# Side-chain requirements of a nanobody against dual specificity protein phosphatase 19

The nanobody covers a patch of dual specificity protein phosphatase 19 where helix ends, loops and neighbouring strands meet. This surface is largely polar, with acidic side chains and accessible backbone interspersed with nonpolar groups. All structures here are computer models, and all effects on binding are predicted from them rather than measured.

Target sequence: MDVMADVERTRLSEVTHVLNVAYGVSNLLPDQLVYKTLQILDIPDTDITSYLEECSGFIELARQQDGVVLVHCNAGVSRSSSVVIGYLMLREGLTFDDAYSQVKLARPSTRPNPGFYQQLQTYKP

Starting nanobody: QLQLVESGGGLVQAGGSMRLSCAASRNISLALVGWHRQAPGKQRELVAKIRFERTYYADSVKGRFTISRDNTKNTVYLQMNSLKVEDTAVYYCAAFFANENKRYWGQGTQVTVSS

Structure prediction before any mutation:
Amino acid sequence: MDVMADVERTRLSEVTHVLNVAYGVSNLLPDQLVYKTLQILDIPDTDITSYLEECSGFIELARQQDGVVLVHCNAGVSRSSSVVIGYLMLREGLTFDDAYSQVKLARPSTRPNPGFYQQLQTYKP
Amino acid sequence: QLQLVESGGGLVQAGGSMRLSCAASRNISLALVGWHRQAPGKQRELVAKIRFERTYYADSVKGRFTISRDNTKNTVYLQMNSLKVEDTAVYYCAAFFANENKRYWGQGTQVTVSS
């Protein structure tokens, strides 16, 4: 519950930190939210794993503050979900299958693009 | 700068109740405020947190503890019911401010639950 990929608007009041992994998003609530942006292209050839340490560092700092992290992208199905899956593998020690299942259960529309899926399946944290 | 002062701790019999208070020196209405506890030889753990109207509780205290806030007094409370010996710990209040990206801690208050 303390790290999530895109959510319904009613849950935004829970969020303390936003990791935006898409382009063109405004930081609308700077007095209430801590923001970080990493502009990631949602194409299969993008090396998603190269972003995971930096993304996971932000997520982990937020969790150490007892915060709730929203990982956000435009469509909310590929980039944000891939980052959360990678975080669970890197910092929580989950296998790809367990991490994917957990994220998919929380957000059924989860669908990393085929390149991200393959990269995460073979990712050795 | 922010000062957080916990109060309300002490000795209580198992099954009893106790209310902790965390008074802040300035407005905390936008802060994420939490109660943590540290038992001897253990790591500090989050017990409950509150921001706006949203609350969270650790599984070990859910149903027994209630966190609440009075913004007019800059004070957060932890109501602890059905206390168990394993609830014995130093309880710390913490407040996180997103605009400062900083968390402040109180000095702690001892809660001792005797059988």

Numbering runs sequentially along each chain and follows no antibody scheme. Each round mutates the template, meaning the best design so far.

## 1. Arg51Gln + Asn99Thr

Predicted binding strength for the Arg51Gln + Asn99Thr variant is far lower than for the template. In CDR2, Arg51 hydrogen-bonds to the backbone of target Val15 and Gln32 and lies against Thr16 and Gln32, while Asn99 in CDR3 only grazes target Pro30 and Asp31. The variant cannot be placed reliably. The shorter glutamine may fail to reach the backbone, but neither mutation is tested alone.

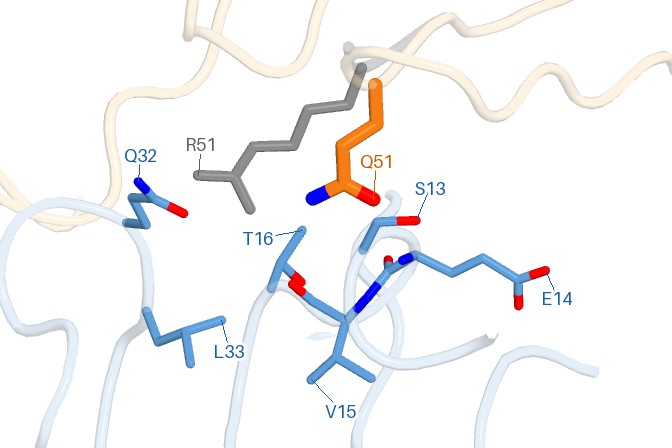
Arg51Gln laid onto the template's pose near target Val15, Thr16 and Gln32, with the old side chain gray, the new one orange and target residues blue. The close-ups each come from a single predicted structure, whose polar contacts are dashed; only those that persist from model to model count as bonds in the text.

## 2. Tyr56Arg

Consider Tyr56Arg: relative to the template, predicted affinity is raised. Tyr56 in CDR2 has no consistent partner, whereas arginine forms a salt bridge with target Glu14, and binder Leu32 gains contact with target Thr16. The new charge pair presumably outweighs repulsion from the target's nearby Arg11. This variant becomes the template.

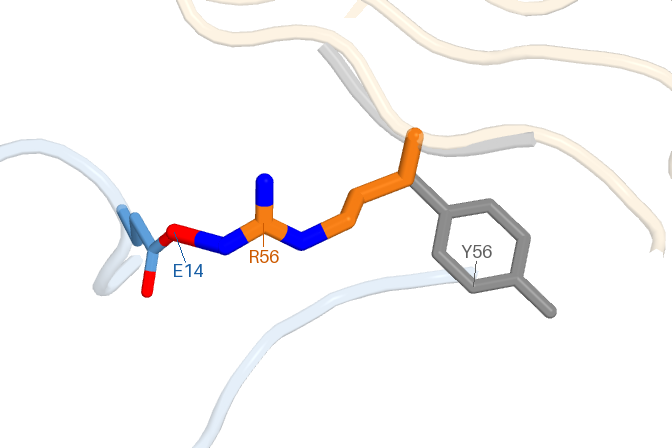
Tyr56Arg beside target Glu14.

## 3. Phe96His

Benchmarked against the template, the Phe96His variant ranks far lower for predicted binding. Phe96 in CDR3 rests on target His17, Val34 and Gln65, and with histidine no dependable binding mode emerges. A smaller, more polar ring probably covers this patch less well.

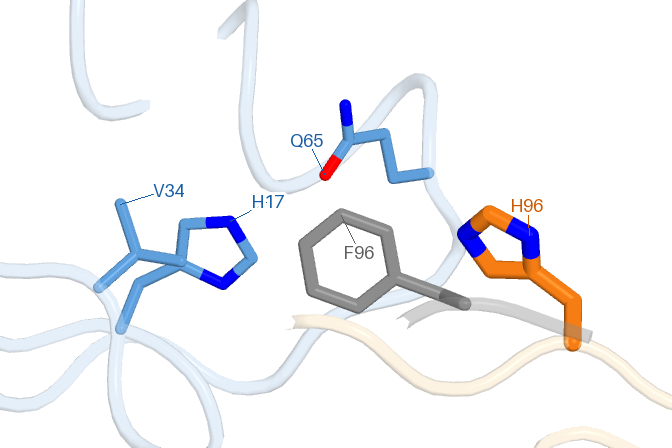
Phe96His with target His17, Val34 and Gln65.

## 4. Ala98Tyr + Asn101Phe

Taken as a pair, Ala98Tyr + Asn101Phe is predicted to disfavor binding strongly. In CDR3, Ala98 sits against target Gln32 and Leu33, and Asn101 against target Val34. The variant's position on the target is uncertain. The aromatic rings may crowd a closely fitting loop, although this round cannot apportion the loss.

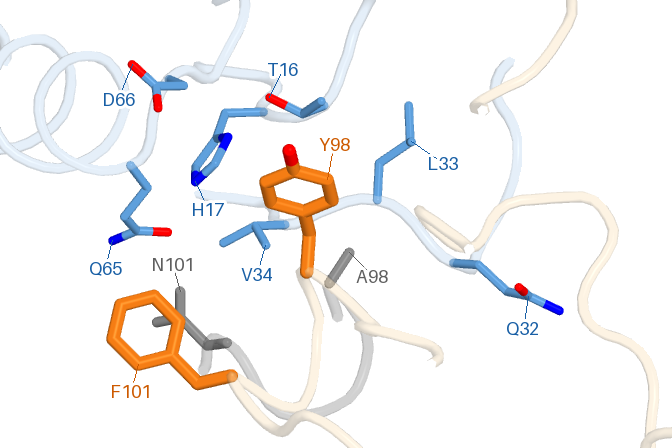
Ala98Tyr + Asn101Phe near target Gln32, Leu33 and Val34.

## 5. Phe52Leu

Modelled binding for the Phe52Leu variant seems much weaker than for the template. Phe52 in CDR2 only brushes target Ser13 and Gln32, yet leucine leaves the complex poorly defined. Such light contacts do not explain the loss; the ring may instead support the shape of its loop.

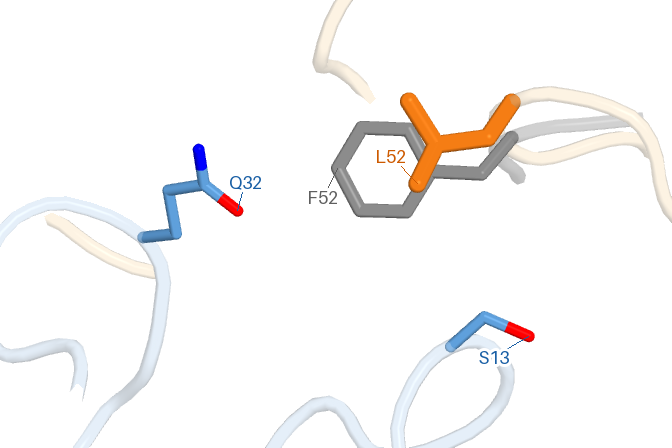
Phe52Leu with target Ser13 and Gln32.

## 6. Arg103Asn

With Arg103Asn, expected affinity falls far below the template's. Arg103 in CDR3 hydrogen-bonds to the backbone of target Gln64 and Gln65, bonds to and lies along the Gln65 side chain, and forms a salt bridge with Asp66. The variant has no trustworthy pose, plausibly because asparagine offers neither the reach nor the charge for this network.

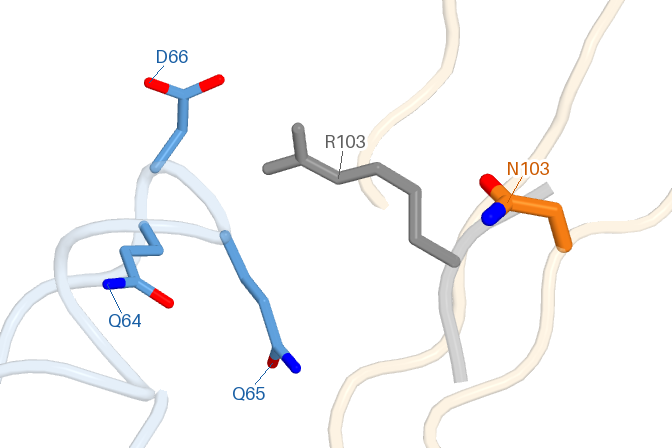
Arg103Asn with target Gln64, Gln65 and Asp66.

## 7. Ala98Tyr

Against the template, the Ala98Tyr variant ranks much lower for computed binding. Where alanine meets target Gln32 and Leu33, tyrosine lies against Thr16, His17, Gln65 and Gly67 and hydrogen-bonds to the backbone of Gln65 and Asp66.

The nanobody shifts and gains other contacts, including a salt bridge from its Lys49 to target Asp66. However, binder Leu32 leaves target Thr16, and framework His36 and Leu46 lose target Asp66. The ring seems too large for the original site, and the new contacts apparently do not repay the displacement.

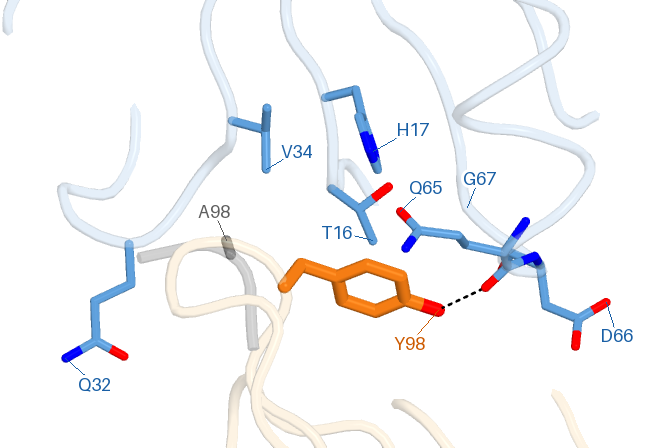
Ala98Tyr among target Thr16, His17, Gln65, Asp66 and Gly67.

## 8. Phe97Leu

Taken on its own, Phe97Leu appears to favor binding in the model. Neither side chain at this CDR3 position keeps contact with the target, so the contacts offer no explanation. An indirect effect on loop conformation is possible. The template now carries Leu97 as well as Arg56.

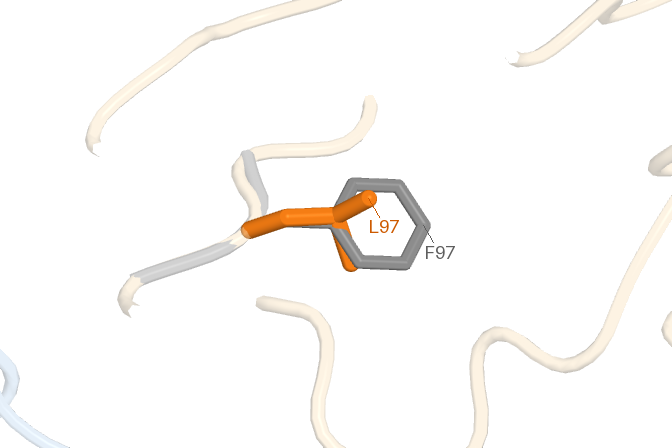
Phe97Leu, with no target residue close enough to be drawn.

## 9. Ala98Leu

Predicted binding strength for the Ala98Leu variant is far below that of the template. Leucine keeps target Gln32 but exchanges Leu33 for Thr16 and Val34. Meanwhile binder Leu30 loses target Gln32, and binder Leu32 and Arg51 lose target Thr16. As with tyrosine, added bulk seems to displace neighbouring contacts.

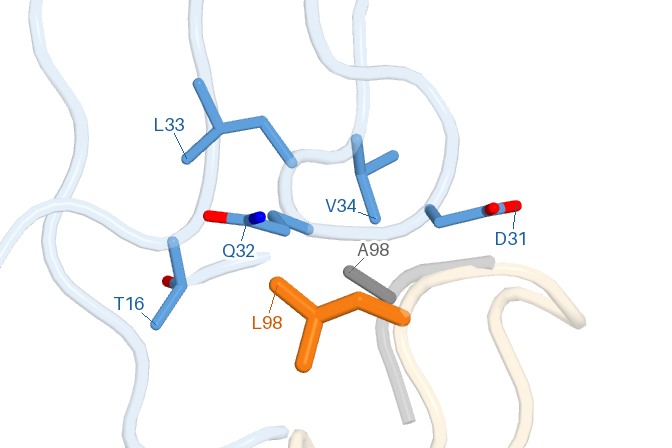
Ala98Leu with target Thr16, Gln32, Leu33 and Val34.

## 10. Arg56Leu

Consider Arg56Leu, for which computed affinity is lowered relative to the template. Leucine gives up the salt bridge with target Glu14 and finds no lasting contact of its own. Relief from the like charge of target Arg11 apparently does not compensate, in agreement with round 2.

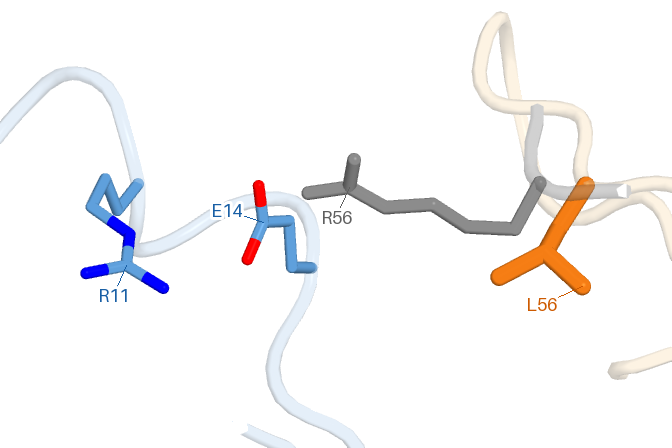
Arg56Leu with target Arg11 and Glu14.

## 11. Arg51Phe + Phe52Trp

Compared with the template, the Arg51Phe + Phe52Trp variant ranks far lower for predicted binding. Binder Arg51 bonds to the backbone of target Val15 and Gln32, and binder Phe52 now rests on target Ser13. No convincing arrangement is found for the variant. A phenyl ring cannot donate those hydrogen bonds and tryptophan may be too bulky, but their effects are not separated.

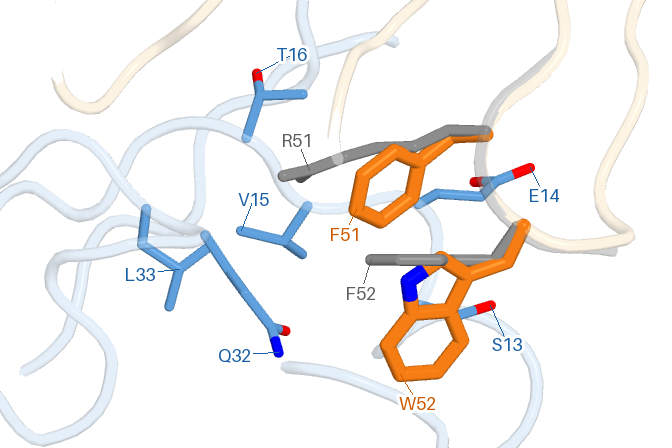
Arg51Phe + Phe52Trp laid onto the template's pose near target Ser13, Val15, Thr16 and Gln32.

## 12. Ala98Leu + Asn101Pro

Taken together, Ala98Leu + Asn101Pro appears to disfavor modelled binding sharply. The original residues touch target Gln32, Leu33 and Val34, whereas the variant cannot be positioned with confidence. Ala98Leu alone already causes a large predicted loss, so little can be concluded about Pro101.

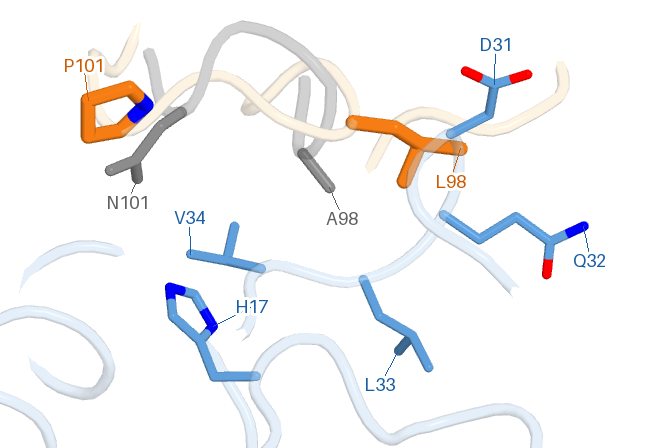
Ala98Leu + Asn101Pro laid onto the template's pose near target Gln32, Leu33 and Val34.

## 13. Arg54Leu + Phe96Thr

Binding for the Arg54Leu + Phe96Thr variant is expected to be much weaker than for the template. Arg54 in CDR2, though close to target Arg11, bonds to the backbone of target Thr10 and forms a salt bridge with Glu14. Binder Phe96 covers target His17, Val34 and Gln65. The variant's pose is unresolved, and the loss of the charge, the ring or both could be responsible.

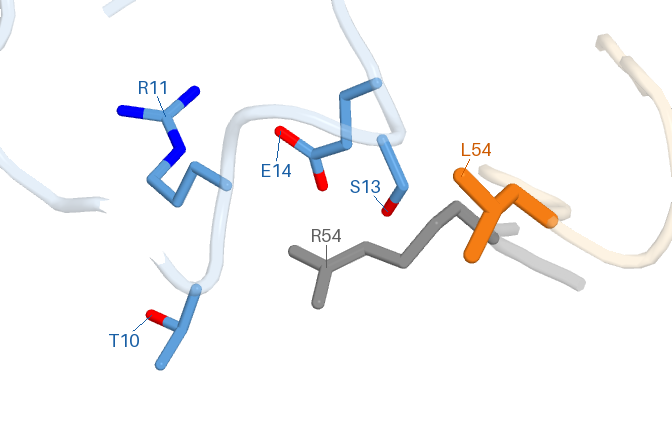
Arg54Leu with target Thr10, Arg11, Ser13 and Glu14.

## 14. Arg103Asn

When Arg103Asn is made in the template carrying Leu97, predicted affinity is greatly lowered. As in round 6, the arginine's network with target Gln64, Gln65 and Asp66 gives way to an uncertain pose. The preference for a long, positive side chain seems to hold in both backgrounds.

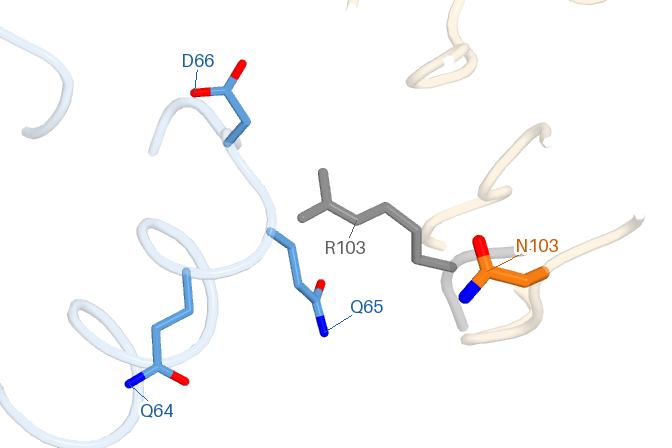
Arg103Asn beside target Gln64, Gln65 and Asp66.

## 15. Ala98Pro + Asn99Ser

Benchmarked against the template, the Ala98Pro + Asn99Ser variant ranks higher for predicted binding. Pro98 retains the contacts with target Gln32 and Leu33, and Ser99 the contact with target Asp31. Elsewhere, binder Leu30 reaches target Asp31 and binder Arg51 meets target Glu14. Compact proline may stiffen the loop without crowding it, although serine could equally account for the gain. Both mutations enter the template.

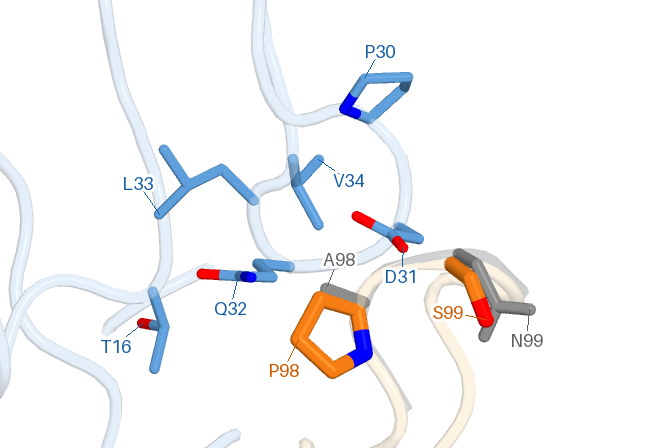
Ala98Pro + Asn99Ser near target Asp31, Gln32 and Leu33.

## 16. Asn101Met

On its own, Asn101Met is predicted to disfavor binding strongly. Methionine touches target Val34 as asparagine does, while binder Arg51 loses contact with target Glu14. This small difference hardly explains so large a loss. The short, polar asparagine may help maintain the conformation of CDR3.

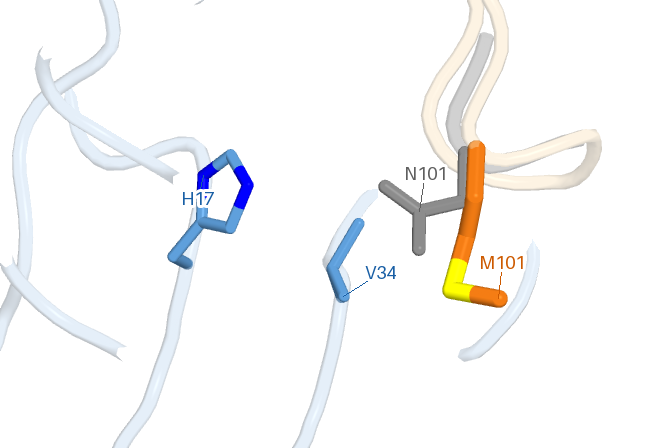
Asn101Met with target His17 and Val34.

## 17. Leu30Glu + Arg51Thr

Computed binding strength for the Leu30Glu + Arg51Thr variant is far lower than for the template. Leu30 in CDR1 lies against target Asp31 and Gln32, and binder Arg51 spans the backbone of target Val15 and Gln32. The variant yields no reliable complex. Glutamate may repel target Asp31 and threonine may be too short, but neither effect is isolated.

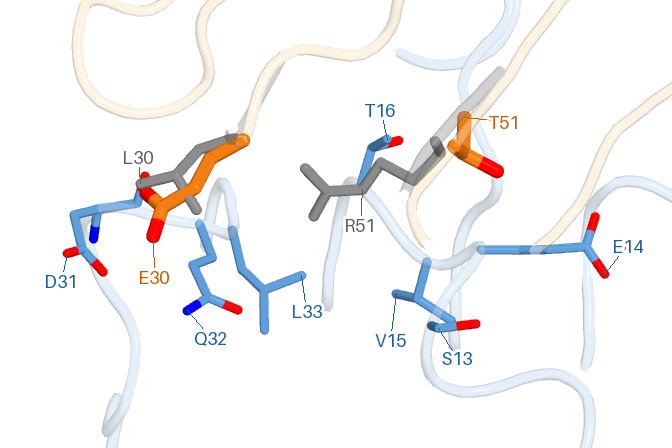
Leu30Glu + Arg51Thr laid onto the template's pose near target Val15, Thr16, Asp31 and Gln32.

## The resulting design and the target's preferences

The best design is that of round 15, which carries Tyr56Arg + Phe97Leu + Ala98Pro + Asn99Ser. It ranks far above the start for predicted binding, and its interface is modelled with confidence.

Final nanobody: QLQLVESGGGLVQAGGSMRLSCAASRNISLALVGWHRQAPGKQRELVAKIRFERTRYADSVKGRFTISRDNTKNTVYLQMNSLKVEDTAVYYCAAFLPSENKRYWGQGTQVTVSS

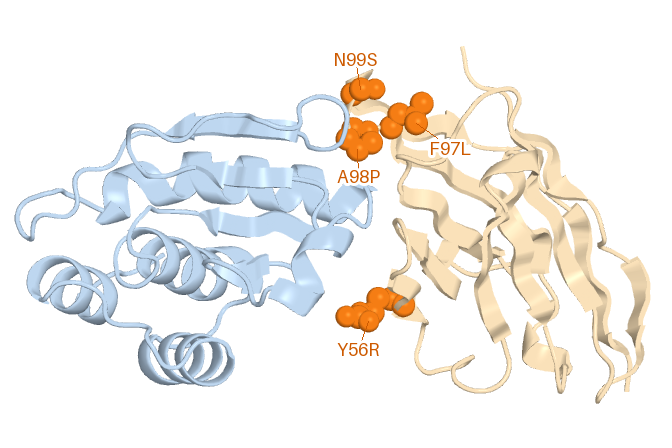
The whole final complex, with the target pale blue, the binder pale orange and side chains that differ from the start as orange spheres.

The predictions favor long, positive side chains facing the target's acidic groups and exposed backbone. Binder Arg56 pairs with target Glu14, and binder Arg103 with target Asp66, which the binder's Leu32, His36, Leu46 and Lys49 also engage. Binder Arg51 and Arg54 fit the same pattern, although they are replaced only in combined mutations.

Elsewhere on the binder, the predictions favor phenylalanine at 52 and 96, leucine over phenylalanine at 97, and asparagine at 101. Position 98 does best with a compact residue, either alanine or proline accompanied by Ser99. The changes to avoid, on this computed evidence, are shortening the interface arginines, replacing Phe52 or Phe96 with smaller residues, and adding bulk at 98 or 101, even where a larger side chain makes new contacts.